The target is a UDP-glycosyltransferases domain-containing protein from Asteraceae.

Target sequence: MNHVVVVPYPGRGHINPLLNLCNSLSSRMNQQNRTTVFTVFVTEKWLGFLDPDPTNDIIRFATIPNVLPSERNRGSDMITFLTAVQTKMERPFTEALDRMELPVKLIIADVTMIWPFDVAKMRNIPVAAYSPMSASMFSVMHHVDLLELHHHLFADVSGVSSHF

Starting nanobody, numbered sequentially along the chain: QVQLVESGGGLVQAGDSLRLSCAASGRDLSSDSMGWFRQAPGKERERVASIRGSGGSTDYADSVKGRFTISRDNAKRTLYLQMNTLKPEDTAVYYCAAGKYYPYNYWGQGTQVTVSS

Backbone model:
């Protein structure tokens, strides 16, 4: 069983496309009898907002405490929010990662965050950069080839721009 | 061998309060997240409330916010749901669940709550 950890940027334009990618990867791997589970890290607020299907056994969620600013007046301050994303999520993530019983074969992390790449490097875990744009999707597909998914991923993610 | 057993359900009238309990046995779940879910006839199961094992932060569905309160007592290995100002729409089987990840791995058998007008 392959285990992929997924670290989206906590925003609508980043979380949903990454979940769609996870679903496409899972469906493709299942057809090849290579079961893959995805653990997606979100804040408790985002888990409540997403309200995922409680019967899904392929994509699961690990929560990070609500360490990001409120979406009231301070939530409109982009610098404060981005600073919290870069500085407040790493420790809870790292603690949860180190307690996982399934070996992690790959981390997929949003390009806007630095710390997931450093955490992965320190643990010798392959890490792929993700964004909704085609260049970041290509980086994800290259790392997924370590899971022998390369050809199916390119065929399944037609909703992500590809120029090659 | 984790077991979750709900109790406290029953028939009540609109406006009443009811407190559900969930007794946990087996391994210590104090570091796991726990939650209450409900399923009405002909509807999909939905999350009502959740509480983290560490830090105790909580989250609620919009339909129950301000009326329901989730809490846990780790010493008694018990999860609670205080349901105030009950409405007929709250009629459902209520399930206790627990796990390190969502969706949760451990589920109770459920307790019926019926709210008549």

Every structure and binding outcome described here is computed rather than measured.

The first mutant carries Y101F in CDR3, where the binder's Tyr101 rests against the target's strand residues Thr39, Arg60, Phe61 and Ala62. Relative to the starting design, Y101F is predicted to be neutral for binding. Phe101 keeps these contacts and also reaches target Met100, which suggests that the ring matters more than the hydroxyl. Tyr101 stays.

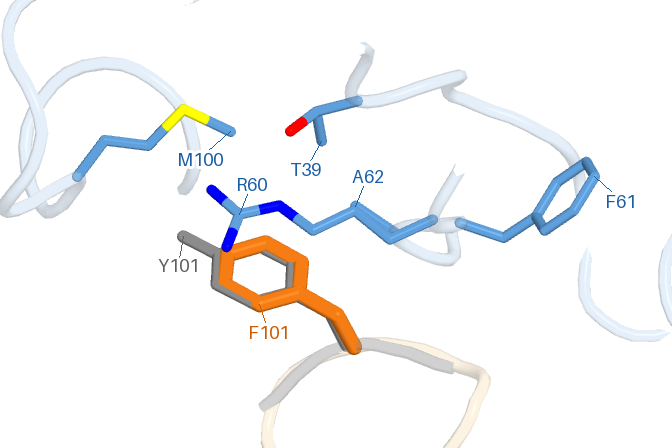
Y101F, with the old side chain in gray, the new one in orange, and target Thr39, Arg60, Phe61, Ala62 and Met100 in blue. Dashes in these pictures mark polar contacts in a single prediction; only those that persist from model to model count as bonds in the text.

R52N changes a CDR2 arginine that lies against target Glu44 and Pro65 and hydrogen-bonds to the backbone of Thr63. Per the model, it probably boosts affinity. Asn52 only grazes Glu44 and Pro65, while binder Ser57 gains a hydrogen bond to the backbone of target Asn66. The shorter side chain may let the loop settle more comfortably. R52N is carried forward.

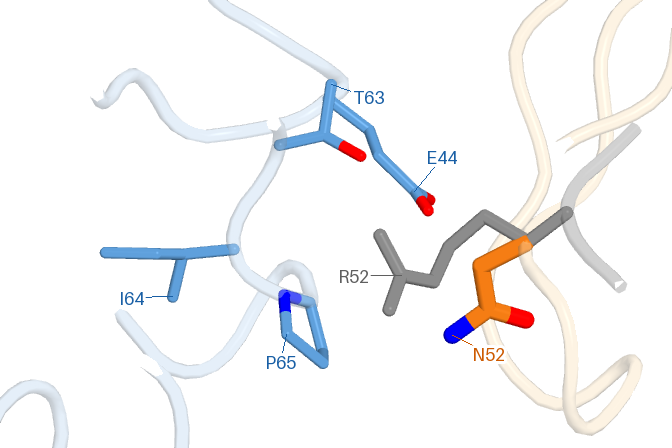
R52N beside target Glu44, Thr63, Ile64 and Pro65.

T58K replaces a CDR2 threonine in only faint contact with target Glu44 and Asn66. The binder is predicted to end up binding far worse than the best design so far. The mutant cannot be placed reliably on the target, so there are no new contacts to explain the loss. Thr58 stays.

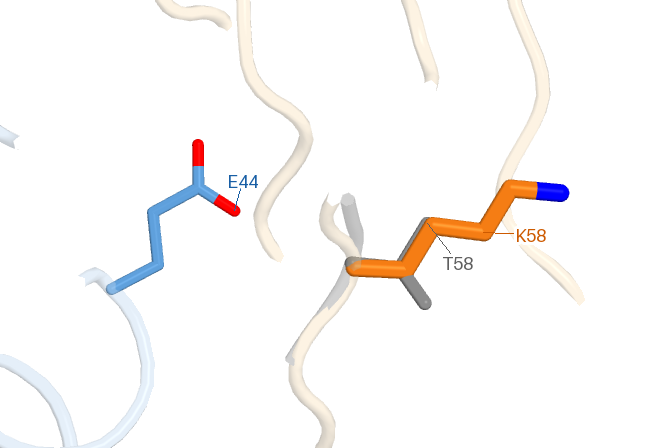
T58K laid onto the earlier design's pose, near target Glu44.

G55F puts an aromatic ring on a CDR2 glycine that has no lasting contact with the target. The mutant's predicted affinity increases. Phe55 lies against target Pro65 and the helix residues Pro92 and Glu95, and binder Asn52 now hydrogen-bonds to target Glu44 and the Thr63 backbone. Burying the ring against prolines plausibly outweighs the costs: Ser57 loses its bond to Asn66, and the binder's own Glu44 comes near the similarly charged target Asp51. G55F joins R52N in the best design so far.

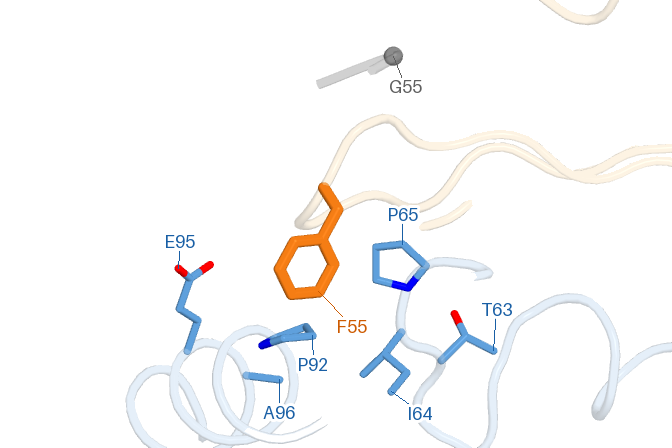
G55F, with the old binder laid onto the new pose, among target Thr63, Ile64, Pro65, Pro92, Glu95 and Ala96.

Y101S removes the CDR3 ring that covers target Thr39, Arg60, Phe61 and Ala62. Relative to the best design so far, it is expected to be highly detrimental to binding. Ser101 hydrogen-bonds to Arg60 through both backbone and side chain. Binder Tyr102 reaches target Pro54, and binder Pro103 meets target Asn56 and forms a backbone hydrogen bond to Arg60. These additions apparently cannot replace the broad surface that a ring buries, and the mutant is dropped.

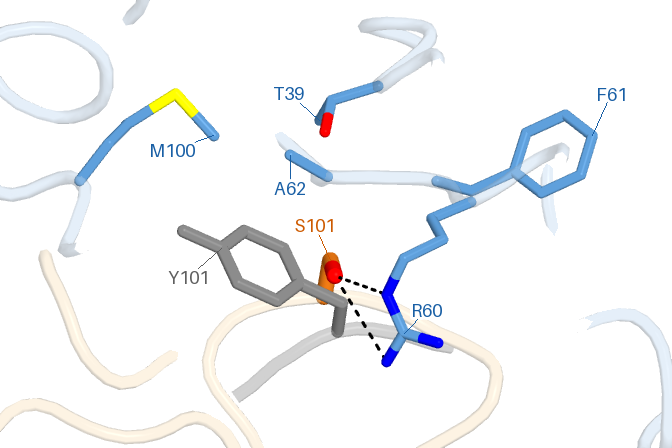
Y101S with target Thr39, Arg60, Phe61, Ala62 and Met100.

Y101E and Y102W come together in CDR3. Tyr101 sits on the target's strands, while Tyr102 touches target Leu47 and Pro52 and shares a backbone-to-backbone hydrogen bond with Phe61. Per the model, the pair probably lowers affinity. Glu101 keeps Arg60 and Phe61 but loses Thr39 and Ala62. Trp102 retains the tyrosine's contacts, adds packing against target Pro54 and Phe61, and hydrogen-bonds to the Pro52 backbone; binder Phe55 also reaches target Ala96. Reduced coverage at 101 is a plausible cause, though this mutant does not separate the substitutions. The pair is not kept.

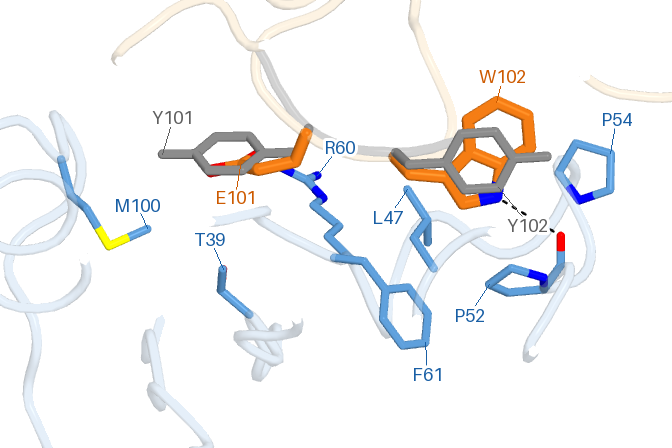
Y101E and Y102W among target Thr39, Leu47, Pro52, Pro54, Arg60, Phe61 and Met100.

P103S alters the CDR3 proline that leans on target Pro54. In the prediction, the binder ends up binding far worse, with no dependable placement on the target. Proline both offers a nonpolar surface and restricts the backbone, so serine may sacrifice a contact and loosen the loop that presents residues 101 and 102. Pro103 stays.

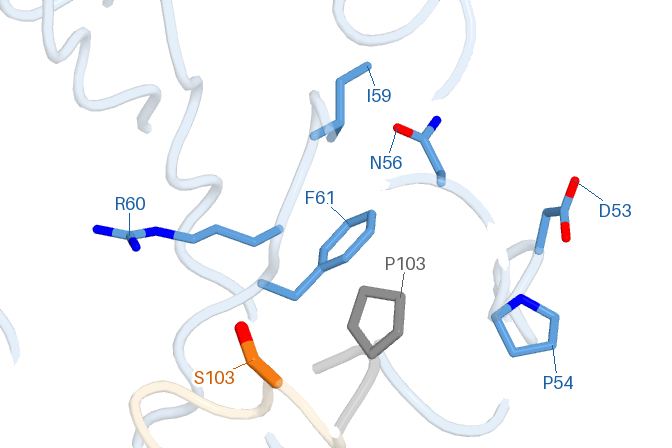
P103S laid onto the earlier design's pose, with target Asp53, Pro54, Asn56, Ile59, Arg60 and Phe61.

The next mutant combines F55H and S57N in CDR2. Phe55 contacts target Pro65, Pro92 and Glu95, and Ser57 touches Pro65 and hydrogen-bonds to target Glu44. Computed affinity decreases sharply. His55 retains only Pro65, and Asn57 merely brushes Pro65 and Asn66, without the bond to Glu44. Binder Glu44 is no longer close to target Asp51, but that relief seems too small to offset the lost packing and hydrogen bond. Either substitution could be responsible, and neither is kept.

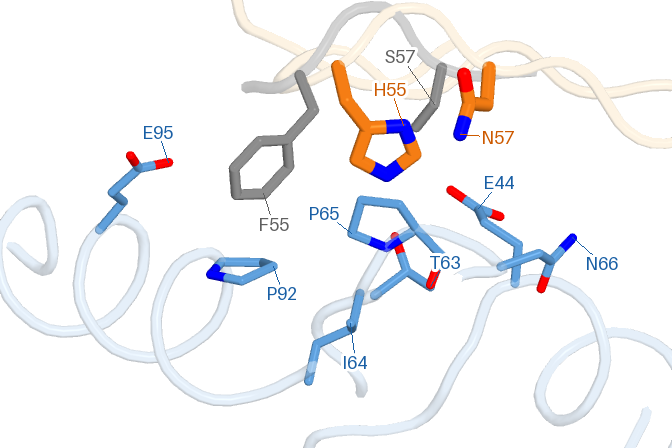
F55H and S57N with target Glu44, Thr63, Ile64, Pro65, Asn66, Pro92 and Glu95.

Y101D puts a short acidic side chain in place of the ring spanning target Thr39, Arg60, Phe61 and Ala62. Against the best design so far, it is predicted to be detrimental to binding. Asp101 contacts only Arg60, forming a salt bridge, and binder Pro103 gains packing and a backbone hydrogen bond with the same arginine. Charge pairing may explain why the loss is milder than with serine, but it does not appear to replace the ring. Tyr101 is retained.

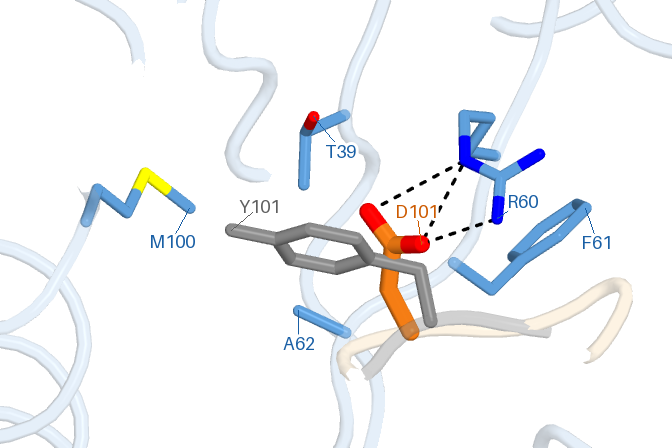
Y101D beside target Thr39, Arg60, Phe61, Ala62 and Met100.

N52R and Y102I change both CDR2 and CDR3. Asn52 hydrogen-bonds to target Glu44 and Thr63, while Tyr102 contacts target Leu47 and Pro52 and pairs with the Phe61 backbone. Per the model, the combination probably lowers affinity greatly, and no trustworthy bound arrangement emerges. Restoring arginine undoes an earlier gain, and branched isoleucine may fit poorly where a flat ring lay, but their shares of the loss are unknown. Both are discarded.

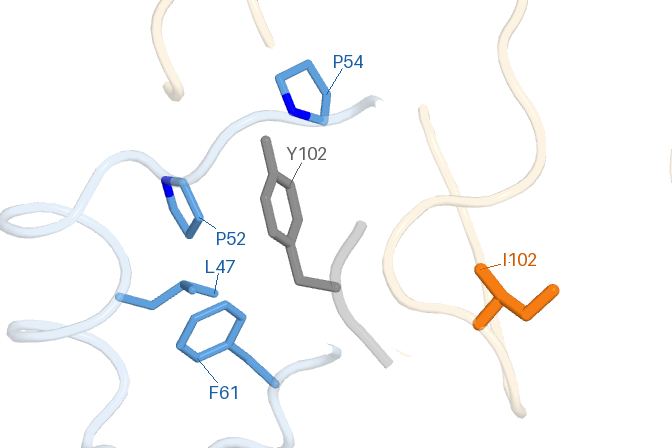
Y102I laid onto the earlier design's pose, with target Leu47, Pro52, Pro54 and Phe61.

S54D is paired with Y102W. Ser54 in CDR2 hydrogen-bonds through its backbone to target Arg99, and Tyr102 again starts out against Leu47 and Pro52, bonded to the Phe61 backbone. The binder is predicted to end up binding better. Asp54 keeps the backbone bond, lies against Arg99 and forms a salt bridge with it. Trp102 preserves the tyrosine's contacts, adds packing against Phe61 and hydrogen-bonds to the Pro52 backbone. Both the complementary charge and the larger ring with its NH donor could help, so neither gets sole credit. Both are carried forward alongside R52N and G55F.

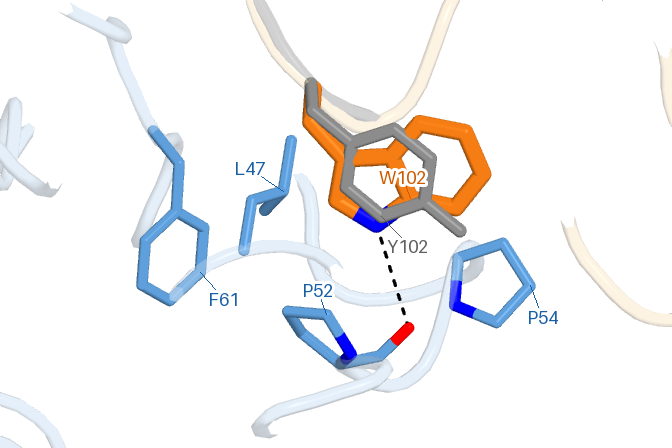
Y102W with target Leu47, Pro52, Pro54 and Phe61.

F55D replaces the CDR2 ring that now nestles against target Ile64, Pro65, Pro92, Glu95 and Ala96. The mutant's modelled affinity decreases steeply, and its position on the target becomes uncertain. A carboxylate is costly to bury on a largely nonpolar patch and may also be repelled by Glu95. Together with the glycine and histidine versions, this suggests a need for hydrophobic bulk. Phe55 stays.

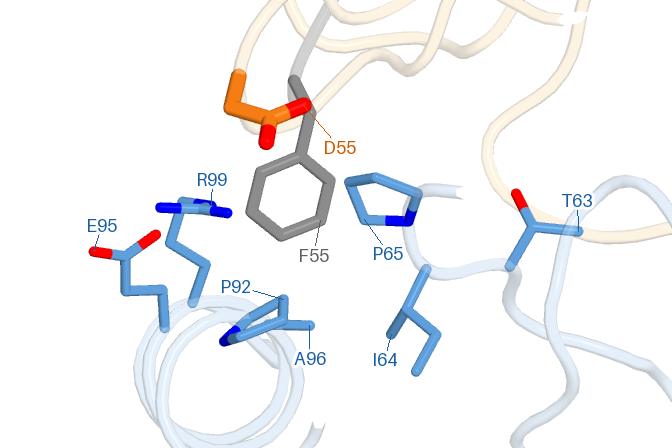
F55D with target Thr63, Ile64, Pro65, Pro92, Glu95, Ala96 and Arg99.

T58R changes the CDR2 threonine that skims target Glu44 and Asn66. Relative to the best design so far, it is expected to be detrimental to binding. Arg58 makes only marginal contact with Glu44 and forms no salt bridge. Binder Asp59 comes close to that negatively charged target residue, and Trp102 loses its hydrogen bond to the Pro52 backbone. As may also be true of lysine, a long positive side chain here seems to disturb the interface indirectly. Thr58 is retained.

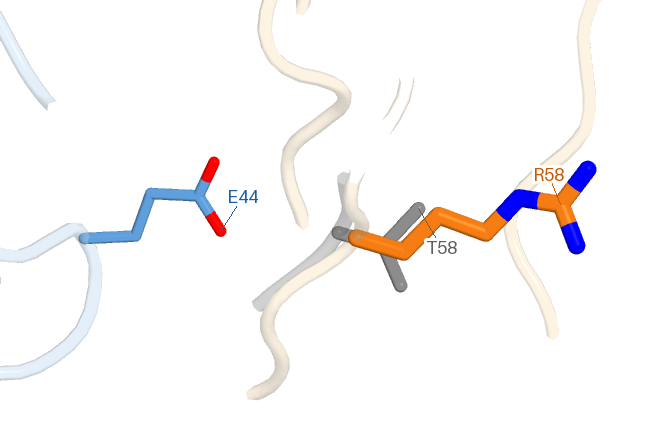
T58R near target Glu44.

D54Y and Y104F are introduced together. Asp54 holds target Arg99 through packing, a salt bridge and a backbone hydrogen bond, whereas Tyr104 in CDR3 has no consistent target contact. Per the model, the pair probably lowers affinity by a wide margin. Tyr54 still rests on Arg99 but loses the polar interactions, and Phe104 finds no steady partner. The binder shifts, losing the bond from Asn52 to target Glu44 and the packing of Asp59 against target Lys45, although binder Arg47 no longer crowds that lysine's positive charge. The contacts point toward position 54, without excluding an indirect effect from 104. Neither substitution is kept.

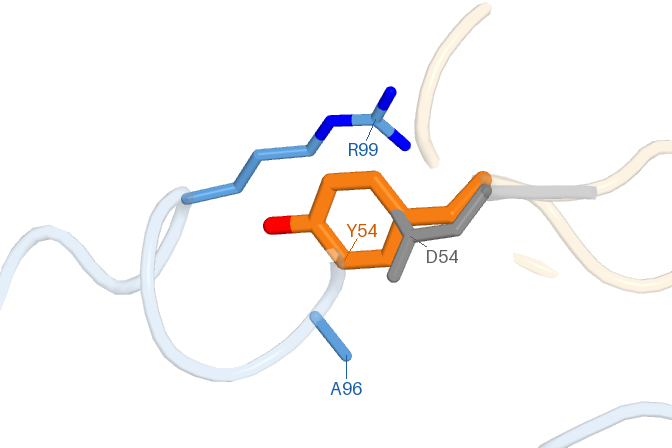
D54Y beside target Ala96 and Arg99.

Y101H exchanges the tyrosine lying over target Thr39, Arg60, Phe61 and Ala62 for another aromatic residue. The binder is predicted to end up binding far worse, and its bound position cannot be assigned with confidence. Histidine is smaller and more polar than tyrosine or phenylalanine, so aromaticity alone seems insufficient here. Tyr101 stays.

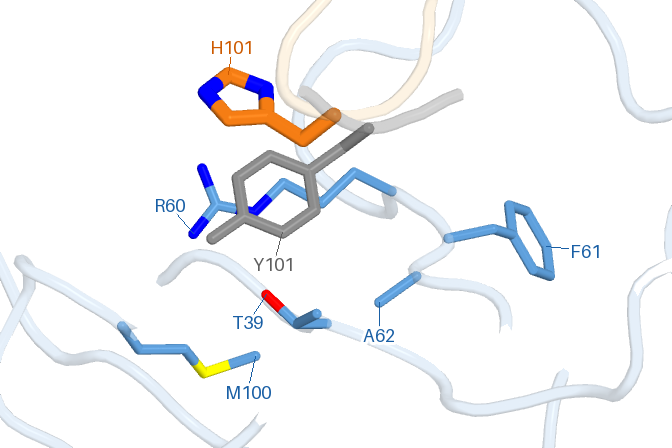
Y101H laid onto the earlier design's pose, with target Thr39, Arg60, Phe61, Ala62 and Met100.

The best design overall carries R52N, S54D, G55F and Y102W. It is predicted to bind far better than the starting nanobody, and its interface is modelled with confidence.

Final sequence: QVQLVESGGGLVQAGDSLRLSCAASGRDLSSDSMGWFRQAPGKERERVASINGDFGSTDYADSVKGRFTISRDNAKRTLYLQMNTLKPEDTAVYYCAAGKYWPYNYWGQGTQVTVSS

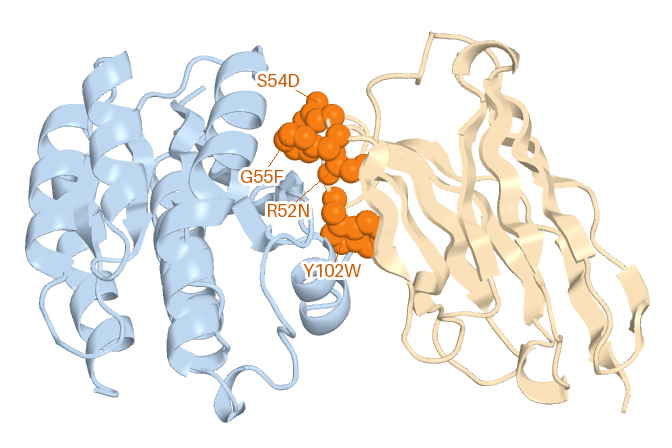
The whole final complex, with the target in pale blue, the binder in pale orange and the side chains that differ from the start as orange spheres.

The predictions favor a binder that grips this target with hydrophobic rings in both CDR2 and CDR3. In CDR3, position 101 needs a six-membered aromatic ring, tyrosine or phenylalanine, over target Thr39 and Arg60 to Ala62. Position 102 suits a large aromatic residue against target Leu47 and Pro52, with its backbone paired to Phe61, and proline is preferred at 103, against target Pro54.

In CDR2, the predictions favor phenylalanine at 55, between target Pro65 and the helix bearing Pro92. Compact polar residues, Asn52 and Ser57, supply hydrogen bonds to target Glu44, with Asn52 also holding Thr63. Aspartate at 54 complements target Arg99, though its benefit is seen only together with Trp102. Binder Asp59 and framework Asp62 form salt bridges with target Lys45 and Arg72 respectively, but their importance is untested.

The predictions argue against small, polar or charged replacements for the rings at 55 and 101, serine at 103, arginine at 52, and lysine or arginine at 58. On this target, new hydrogen bonds and salt bridges appear most useful when the nonpolar packing is preserved.